# Stepwise mutation of a two-helix minibinder against a plant DC-UbP/UBTD2 N-terminal domain

The target was the N-terminal domain of a DC-UbP/UBTD2 protein from green plants. The binder covered a mostly helical surface in which small alanines and a few nonpolar side chains lay among charged residues.

Target sequence: MGCAGSTPAKGDGNVKKIRKPKPWKHPQPITKSQLVQMREEFWDTAPHYGGRKEIWDALRAASEADLTLAQAIVDSAGVIVQNADLTICYDERGAKYELPKYVLSEPTNIIRDS

The covered surface included Asp44, Lys53, Glu54, Asp57, Ala58, Arg60, Ala61, Glu64, Ala65, Thr68, Leu69, Ala72, Ile73, Ser76 and Ala77. The binder was a 67-residue minibinder that met it with two helices.

Starting binder sequence: DEEEEEELAEFFENEEEYELIIIIYELKKMIKKAIKRYKNGSKTGKSLIRILKIILAKLYKKLKKLQ

A model of the two together, with the target as the first chain:
């Protein structure tokens, strides 16, 4: 008895408009400094496991830009957006780029330094 | 009130061109910042500058088609 039901898990596929991730909480509250360190570690590490440097650079630029510029960067670089929040993208060759939420937005339970 | 609706309608008619002009301006600022980082020793900045300039050229081409 096979499962014939389709899953809407890929409902965002080929999204033309991106948006910020929905508000989210990190499993533990973290400081801004910790977040910066986590982001630097991600961007230094992810390209070693696949994808093209140009696409990784474009995605990093998009993550630092406001939404309007980020949209233009993504569109112009030839990035295929699977999830509207940019957490899953592909390039023209089918390589997958997974971006954790913490590189795209701050968690709601971030600890602010004064 | 009717005058406000007409002004908004005219704004939407020009929105694509004006929005693109703003985007190009912001991208140029990002490129200047990336160049400054590269000159200050960032080792990953050259490939970033290259891709951003390619994107800028594409946006200028799009803008020219709207004008």
């Amino acid at each position: 008895m096979g499962c014939a039901g389709s899953t809407p898990a890929k409902g965002d596929g080929n999204v033309k408009k991106i948006r910020k991730p929905k508000p989210w909480k990190h499993p533990q509250p973290i400081t801004k400094s910790q977040l910066v360190q986590m982001r630097e570690e991600f961007w230094d590490t992810a390209p070693h496991y696949g994808g093209r440097k140009e696409i990784w650079d474009a995605l990093r630029a998009a993550s630092e830009a406001d939404l309007t510029l980020a949209q233009a960067i993504v569109d112009s670089a030839g990035v295929i957006v699977q999830n509207a929040d940019l957490t899953i993208c592909y390039d023209e060759r089918g390589a997958k780029y997974e971006l954790p939420k913490y590189v795209l937005s701050e968690p709601t339970n971030i600890i602010r330094d004064s | 009130d009717e005058e406000e609706e007409e002004e908004l309608a005219e704004f939407f008619e020009n929105e694509e061109e004006y929005e693109l002009i703003i985007i190009i301006y912001e991208l140029k600022k990002m490129i200047k910042k990336a160049i400054k980082r590269y000159k200050n020793g960032s080792k990953t900045g050259k490939s970033l500058i290259r891709i951003l300039k390619i994107i800028l050229a594409k946006l200028y081409k799009k803008l020219k088609k709207l004008q």

In helix 1 of the binder, Ile23 lay against target Thr68, Leu27 against Leu69, and Met30 against Ala61, Ala65 and Leu69, while Arg37 paired with Glu64. In helix 2, Ser47 hydrogen-bonded to Asp57, Leu48 packed on Asp57, Ile55 met Ile73 and Ser76, and Lys58 reached the backbone of Ser76. The structures were computed models, and whether a mutation strengthened, weakened or preserved binding was likewise computed, not measured.

## 1. Met30 to Ile, Arg37 to Tyr, Ser47 to Lys

With Met30 to Ile, Arg37 to Tyr and Ser47 to Lys in place, the binder was predicted to underperform the parent sequence by a wide margin, and the parent was kept. Met30 had filled a nonpolar patch at Ala61, Ala65 and Leu69, Arg37 had paired with Glu64, and Ser47 had hydrogen-bonded to Asp57. The variant had no reliable modelled pose, so its new contacts could not be read. Tyrosine carries no charge to pair with Glu64, which may have contributed, but the three effects could not be separated.

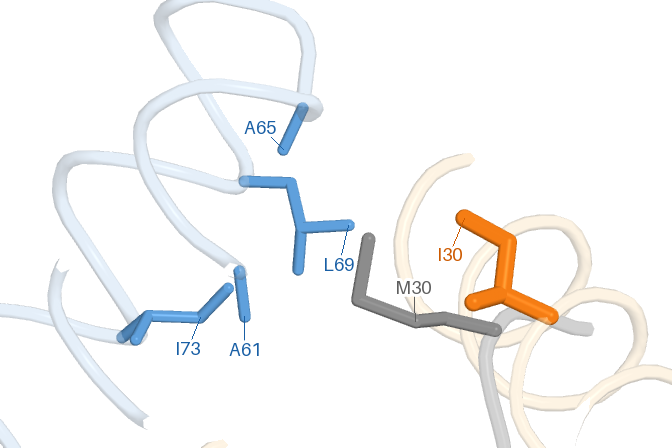
Met30 to Ile, with the old side chain in gray, the new one in orange and target residues Ala61, Ala65, Leu69 and Ile73 in blue; the variant is laid onto the earlier design's pose. In every panel, a dashed line is a polar contact in that particular model; the description keeps to bonds found in a majority of the models.

## 2. Glu19 to Asp, Ile23 to Phe, Lys58 to Arg

Glu19 to Asp, Ile23 to Phe and Lys58 to Arg together were predicted to weaken binding greatly, so the parent sequence stood. Glu19 had only grazed target Thr68, whereas Ile23 packed against it, and Lys58 held the backbone of Ser76 at the other end of the interface. No trustworthy placement emerged for the variant. Phenylalanine is much larger than isoleucine and may have fitted poorly beside Thr68, though either of the other mutations could also have mattered.

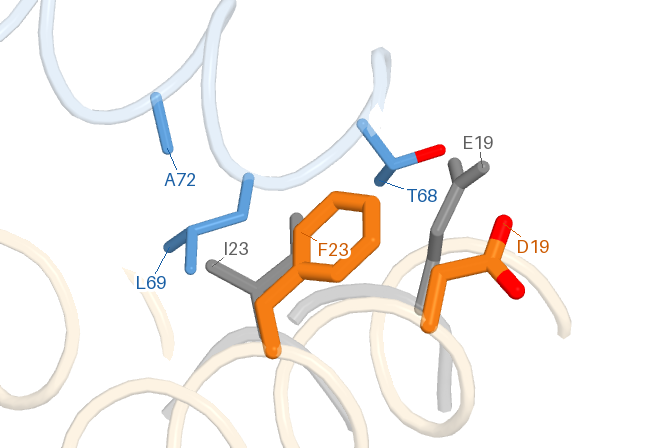
Ile23 to Phe and Glu19 to Asp near target residues Thr68, Leu69 and Ala72, with the variant laid onto the earlier design's pose.

## 3. Arg37 to Tyr, Leu48 to Ala, Lys58 to Ala

The predicted affinity of the variant with Arg37 to Tyr, Leu48 to Ala and Lys58 to Ala, set against the parent sequence, came out far behind, and the mutations were dropped. In the parent, Arg37 paired with Glu64, Leu48 packed on Asp57, and Lys58 hydrogen-bonded to the backbone of Ser76. All three replacements removed charge or bulk, a plausible reason for the loss. The model did not settle on a pose, and the share of each mutation remained unknown.

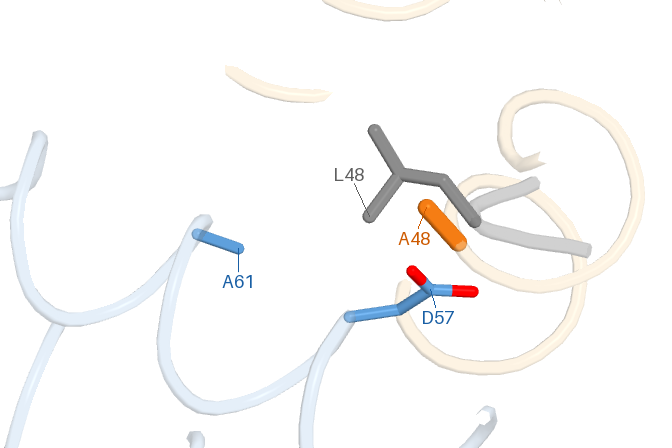
Leu48 to Ala, shown with target residues Asp57 and Ala61.

## 4. Ser47 to His, Lys58 to Arg, Leu59 to Glu

Ser47 to His, Lys58 to Arg and Leu59 to Glu were predicted to make the binder bind the target much worse, and the parent sequence was retained. Ser47 had supplied the hydrogen bond to Asp57 and Lys58 the one to the backbone of Ser76, while Leu59 sat at the edge, near Ala72 and Ser76. The contacts of the variant could not be assigned with confidence. Glutamate put a charge beside the nonpolar Ala72, which may have been unfavorable, but the mutations were not tested apart here.

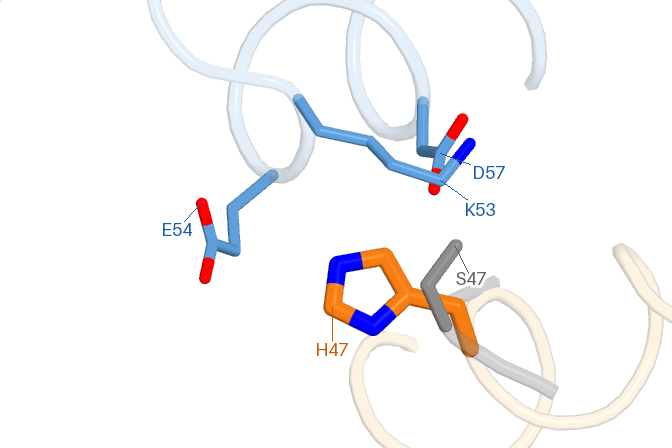
Ser47 to His, shown with target residues Lys53, Glu54 and Asp57.

## 5. Met30 to Leu

Computationally, the binder carrying Met30 to Leu bound unfavorably compared with the parent sequence, a plain loss, and Met30 was kept. Methionine at this position in helix 1 had touched Ala61, Ala65 and Leu69. Leucine held on to Leu69 alone. Elsewhere, binder Leu48 moved its packing from Asp57 to Ala61, and binder Glu26 came near Asp66, which has the same charge. The narrower contact at position 30 probably accounted for part of the drop, since both side chains are nonpolar.

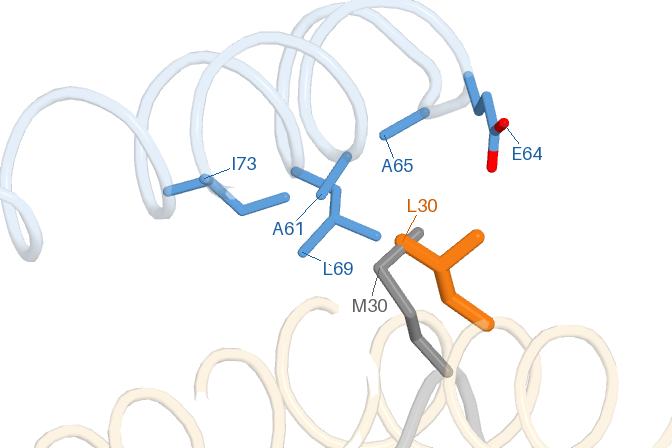
Met30 to Leu, shown with target residues Ala61, Glu64, Ala65, Leu69 and Ile73.

## 6. Ile51 to Thr

In terms of binding, Ile51 to Thr was predicted to be a large improvement over the parent sequence, and it was carried forward into a new parent. Ile51, in helix 2, had only brushed Glu54 and Asp57, two acidic target residues that offer little to a purely nonpolar side chain. Threonine both packed on Asp57 and hydrogen-bonded to it. Binder Ile23 also gained contact with Ala72, and Ser47 with Lys53. The gain probably came from matching a polar group to a polar, charged spot.

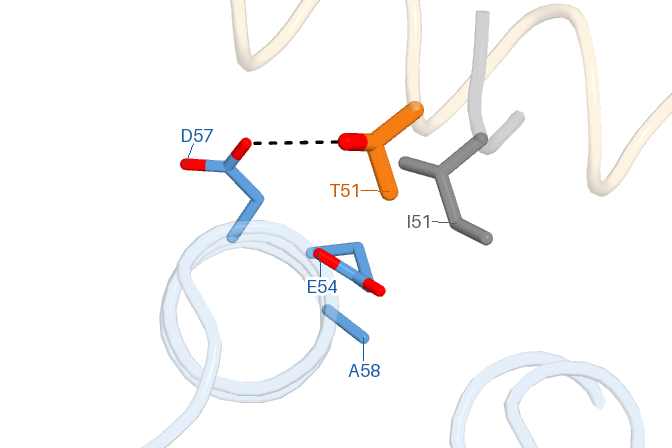
Ile51 to Thr, shown with target residues Glu54, Asp57 and Ala58.

## 7. Ser47 to Arg, Ile55 to Tyr, Leu59 to Ser

With Ser47 to Arg, Ile55 to Tyr and Leu59 to Ser in place, the binder was predicted to fall far short of the parent sequence, which was left unchanged. Ser47 had been touching Lys53 and hydrogen-bonding to Asp57, Ile55 had packed on Ser76, and Leu59 had lain at the fringe near the same serine. No pose could be relied on for the variant. Arginine would have brought a positive charge toward the like-charged Lys53, a possible cost, but the blame could not be divided among the three.

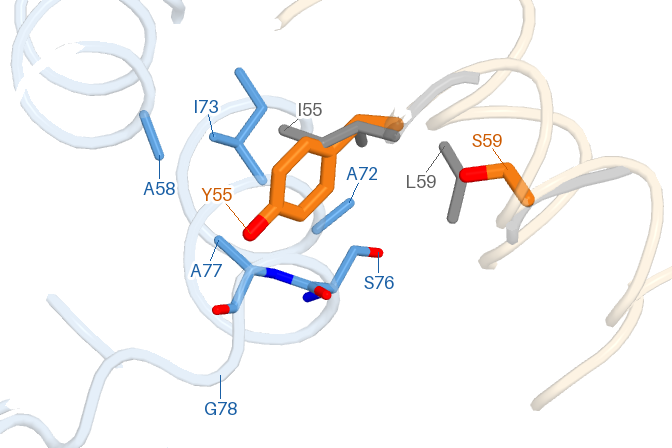
Ile55 to Tyr and Leu59 to Ser near target residues Ala58, Ala72, Ile73, Ser76, Ala77 and Gly78, with the variant laid onto the earlier design's pose.

## 8. Thr44 to Ser

Thr44 to Ser was predicted to have almost no effect on binding, and the parent sequence was kept. Thr44, at the start of helix 2, had come only marginally near Asp44 and Arg60 of the target. Serine formed a hydrogen bond to Arg60 in the model, yet this brought no clear predicted benefit. The two side chains are both small and carry the same hydroxyl group, which may be why the exchange mattered so little.

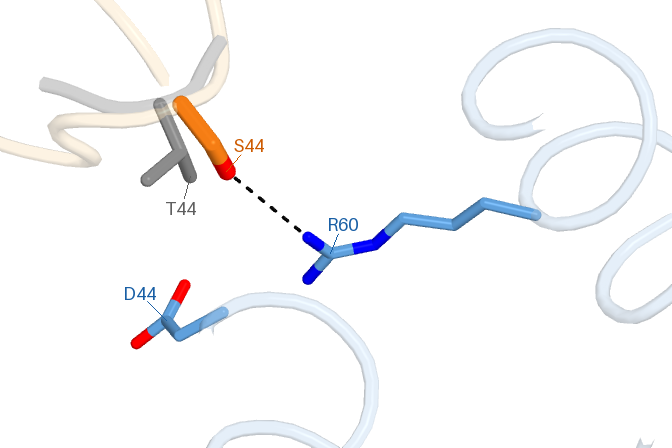
Thr44 to Ser, shown with target residues Asp44 and Arg60.

## 9. Arg37 to Glu, Ser47 to Asp, Leu59 to Phe

The predicted affinity of the variant with Arg37 to Glu, Ser47 to Asp and Leu59 to Phe, set against the parent sequence, came out far behind, and none of the three was adopted. Arg37 had formed a salt bridge with Glu64, and Ser47 a hydrogen bond to Asp57. Each was replaced by an acid facing an acid, so repulsion was a likely contributor. Leu59 had made only slight contact with Ser76. The variant's own pose was too uncertain to show which mutation did the most harm.

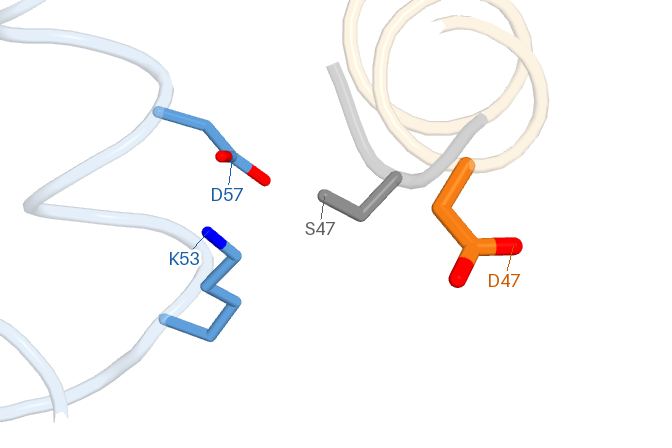
Ser47 to Asp near target residues Lys53 and Asp57, with the variant laid onto the earlier design's pose.

## 10. Leu52 to Tyr

Leu52 to Tyr was predicted to make the binder bind the target much worse, and leucine stayed in the parent sequence. Leu52, in helix 2, had lain just within reach of Ala61. Tyrosine itself made more contact, packing on Ala61 and Ile73, and binder Leu48 also reached Ala61. In exchange, Met30 lost Ala61 and Ala65, and Ser47 lost Lys53. The larger aromatic side chain seems to have won its own contacts at the expense of its neighbors.

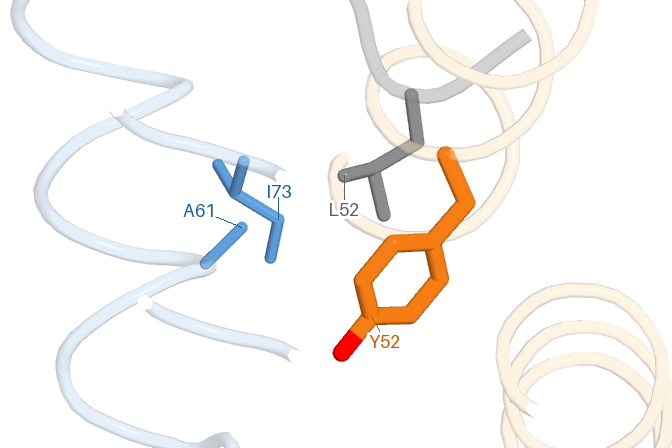
Leu52 to Tyr, shown with target residues Ala61 and Ile73.

## 11. Lys32 to Arg, Ala34 to Phe, Tyr38 to Phe

Computationally, the binder carrying Lys32 to Arg, Ala34 to Phe and Tyr38 to Phe bound favorably compared with the parent sequence, a clear gain, and all three mutations were carried forward. None of the original residues, all in helix 1, had held a steady contact with the target. Phe34 now packed on Ala61 and Glu64, Phe38 came marginally near Arg60, and Arg32 still touched nothing consistently. Binder Lys33 also gained a salt bridge with Glu64, and Leu52 packed on Ala61. The added nonpolar surface of Phe34 is a reasonable explanation, but the mutations were never separated.

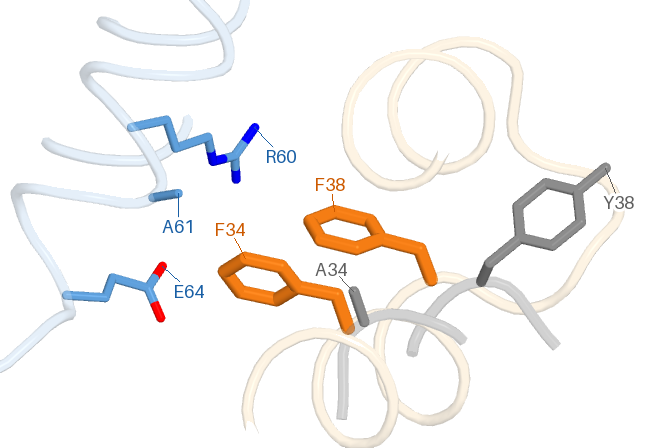
Ala34 to Phe and Tyr38 to Phe, shown with target residues Arg60, Ala61 and Glu64.

## 12. Thr51 to Lys

In terms of binding, Thr51 to Lys was predicted to be a large step backward from the parent sequence, so threonine was kept. Thr51 had packed on Glu54 and Asp57 and hydrogen-bonded to Asp57. A positive lysine might have been expected to suit two acidic neighbors, so simple charge attraction does not explain the result. The variant had no dependable pose, and the contacts leave the cause open.

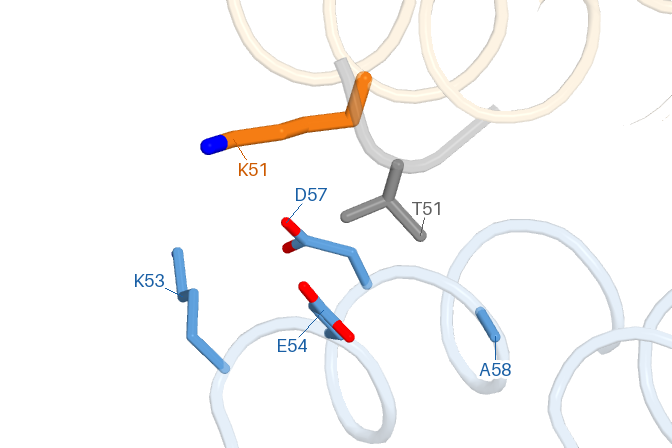
Thr51 to Lys, shown with target residues Lys53, Glu54, Asp57 and Ala58.

## 13. Glu10 to Arg

With Glu10 to Arg in place, the binder was predicted to roughly match the parent sequence, which was not changed. Position 10, near the beginning of helix 1, had no steady contact with the target before or after. Even a full reversal of charge made little predicted difference, presumably because the side chain lay away from the interface.

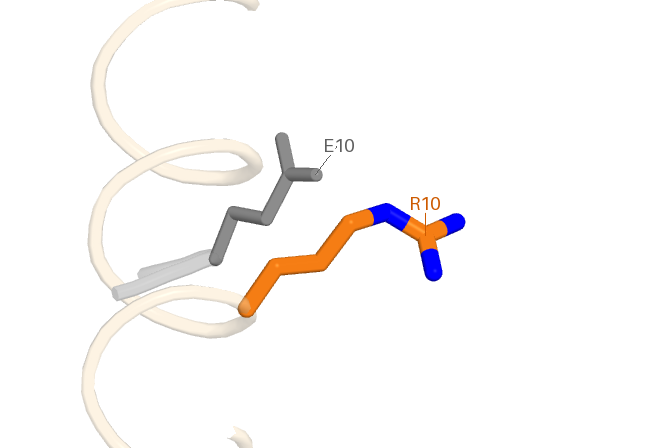
Glu10 to Arg, with no target residue close enough to be drawn.

## 14. Met30 to Leu

Met30 to Leu, now tried in the current parent sequence, was predicted to have almost no effect on binding, and methionine was retained. Met30 had packed on Ala61, Glu64, Ala65 and Leu69. Leucine kept Ala61 and Leu69, whereas in the earlier background it had kept only Leu69. Retaining Ala61 may be why the exchange cost less here. Binder Glu26 again approached the like-charged Asp66, so that feature alone does not account for the earlier loss.

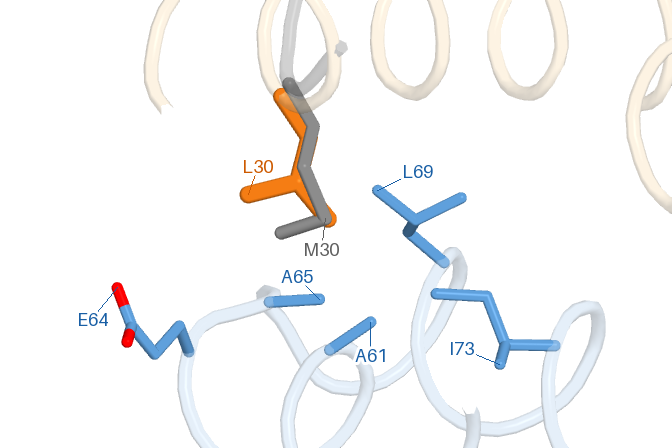
Met30 to Leu in the later background, shown with target residues Ala61, Glu64, Ala65, Leu69 and Ile73.

## 15. Lys43 to Pro

The predicted affinity of the Lys43 to Pro variant, set against the parent sequence, came out about even, and the parent was kept. Lys43, at the start of helix 2, had no steady contact with the target, and neither did proline. Proline often disrupts the middle of a helix but is commonly tolerated at its beginning, which may explain the small effect.

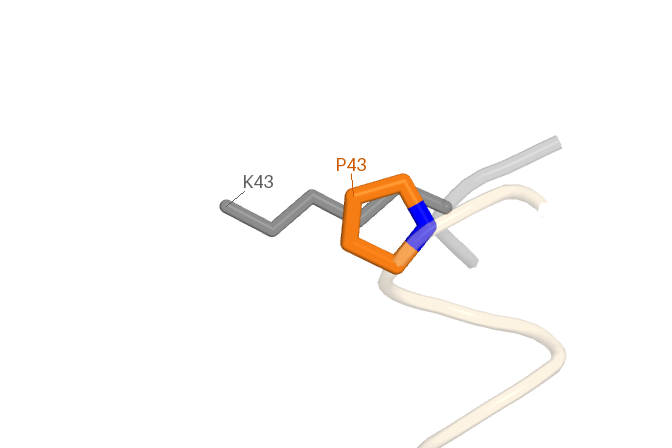
Lys43 to Pro, with no target residue close enough to be drawn.

## 16. Lys28 to Gln, Met30 to Leu, Thr44 to Ser

Lys28 to Gln, Met30 to Leu and Thr44 to Ser were predicted to make the binder bind the target about equally well, and the parent sequence stayed in place. Position 28 touched nothing steadily in either form. Leu30 again kept Ala61 and Leu69 while giving up Glu64 and Ala65, and Ser44 stayed at the margin, near Asp44 and Lys53. With the nonpolar contact at position 30 largely preserved, a near-neutral result was unsurprising.

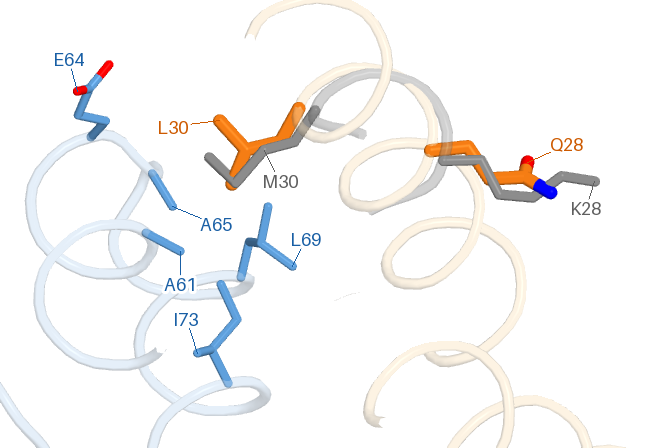
Met30 to Leu and Lys28 to Gln, shown with target residues Ala61, Glu64, Ala65, Leu69 and Ile73.

## The best predicted design

The best predicted design was the parent sequence left after these steps: the starting binder with Ile51 to Thr, Lys32 to Arg, Ala34 to Phe and Tyr38 to Phe. It was predicted to bind far better than the start.

Final binder sequence: DEEEEEELAEFFENEEEYELIIIIYELKKMIRKFIKRFKNGSKTGKSLIRTLKIILAKLYKKLKKLQ

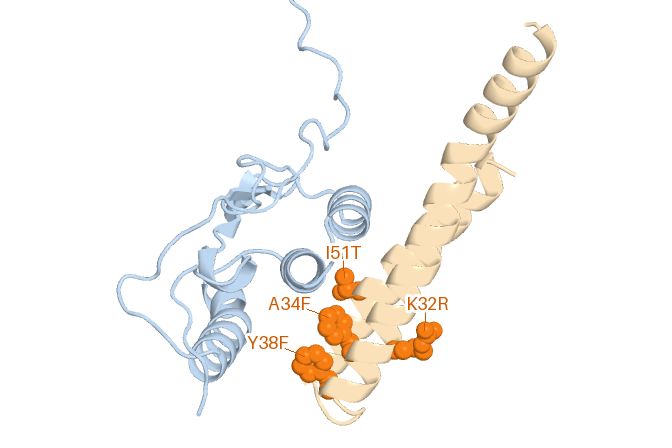
The whole final complex, with the target in pale blue, the binder in pale orange and the side chains that differ from the start as orange spheres.

## What this target wants from a binder

The clearest lesson came from position 51, which was changed alone each time. Facing Glu54 and Asp57, the predictions favored small, polar threonine over both isoleucine and lysine. A hydrogen bond to Asp57 mattered more there than greasy bulk or opposite charge.

Along the target's Ala61, Ala65 and Leu69, the predictions favored nonpolar side chains that share the space. Met30 served well, and leucine cost little once Phe34 and its companion mutations were present. Leu52 was favored over tyrosine, whose extra contacts came with losses nearby. Phe34 looked useful, but it arrived with two other mutations.

Glu64 appeared to suit positive partners, here Arg37 and Lys33. Tyrosine and glutamate at position 37 appeared only in groups predicted to do far worse, as did every replacement of Ser47, Lys58 and Leu59, and the single changes tried at Ile23, Leu48 and Ile55. Keeping those residues is the cautious choice, although no one of them was shown to be essential.

Positions 10 and 43, away from the target, tolerated change, as did position 44 at the margin. They are better suited to tuning other properties than to seeking affinity.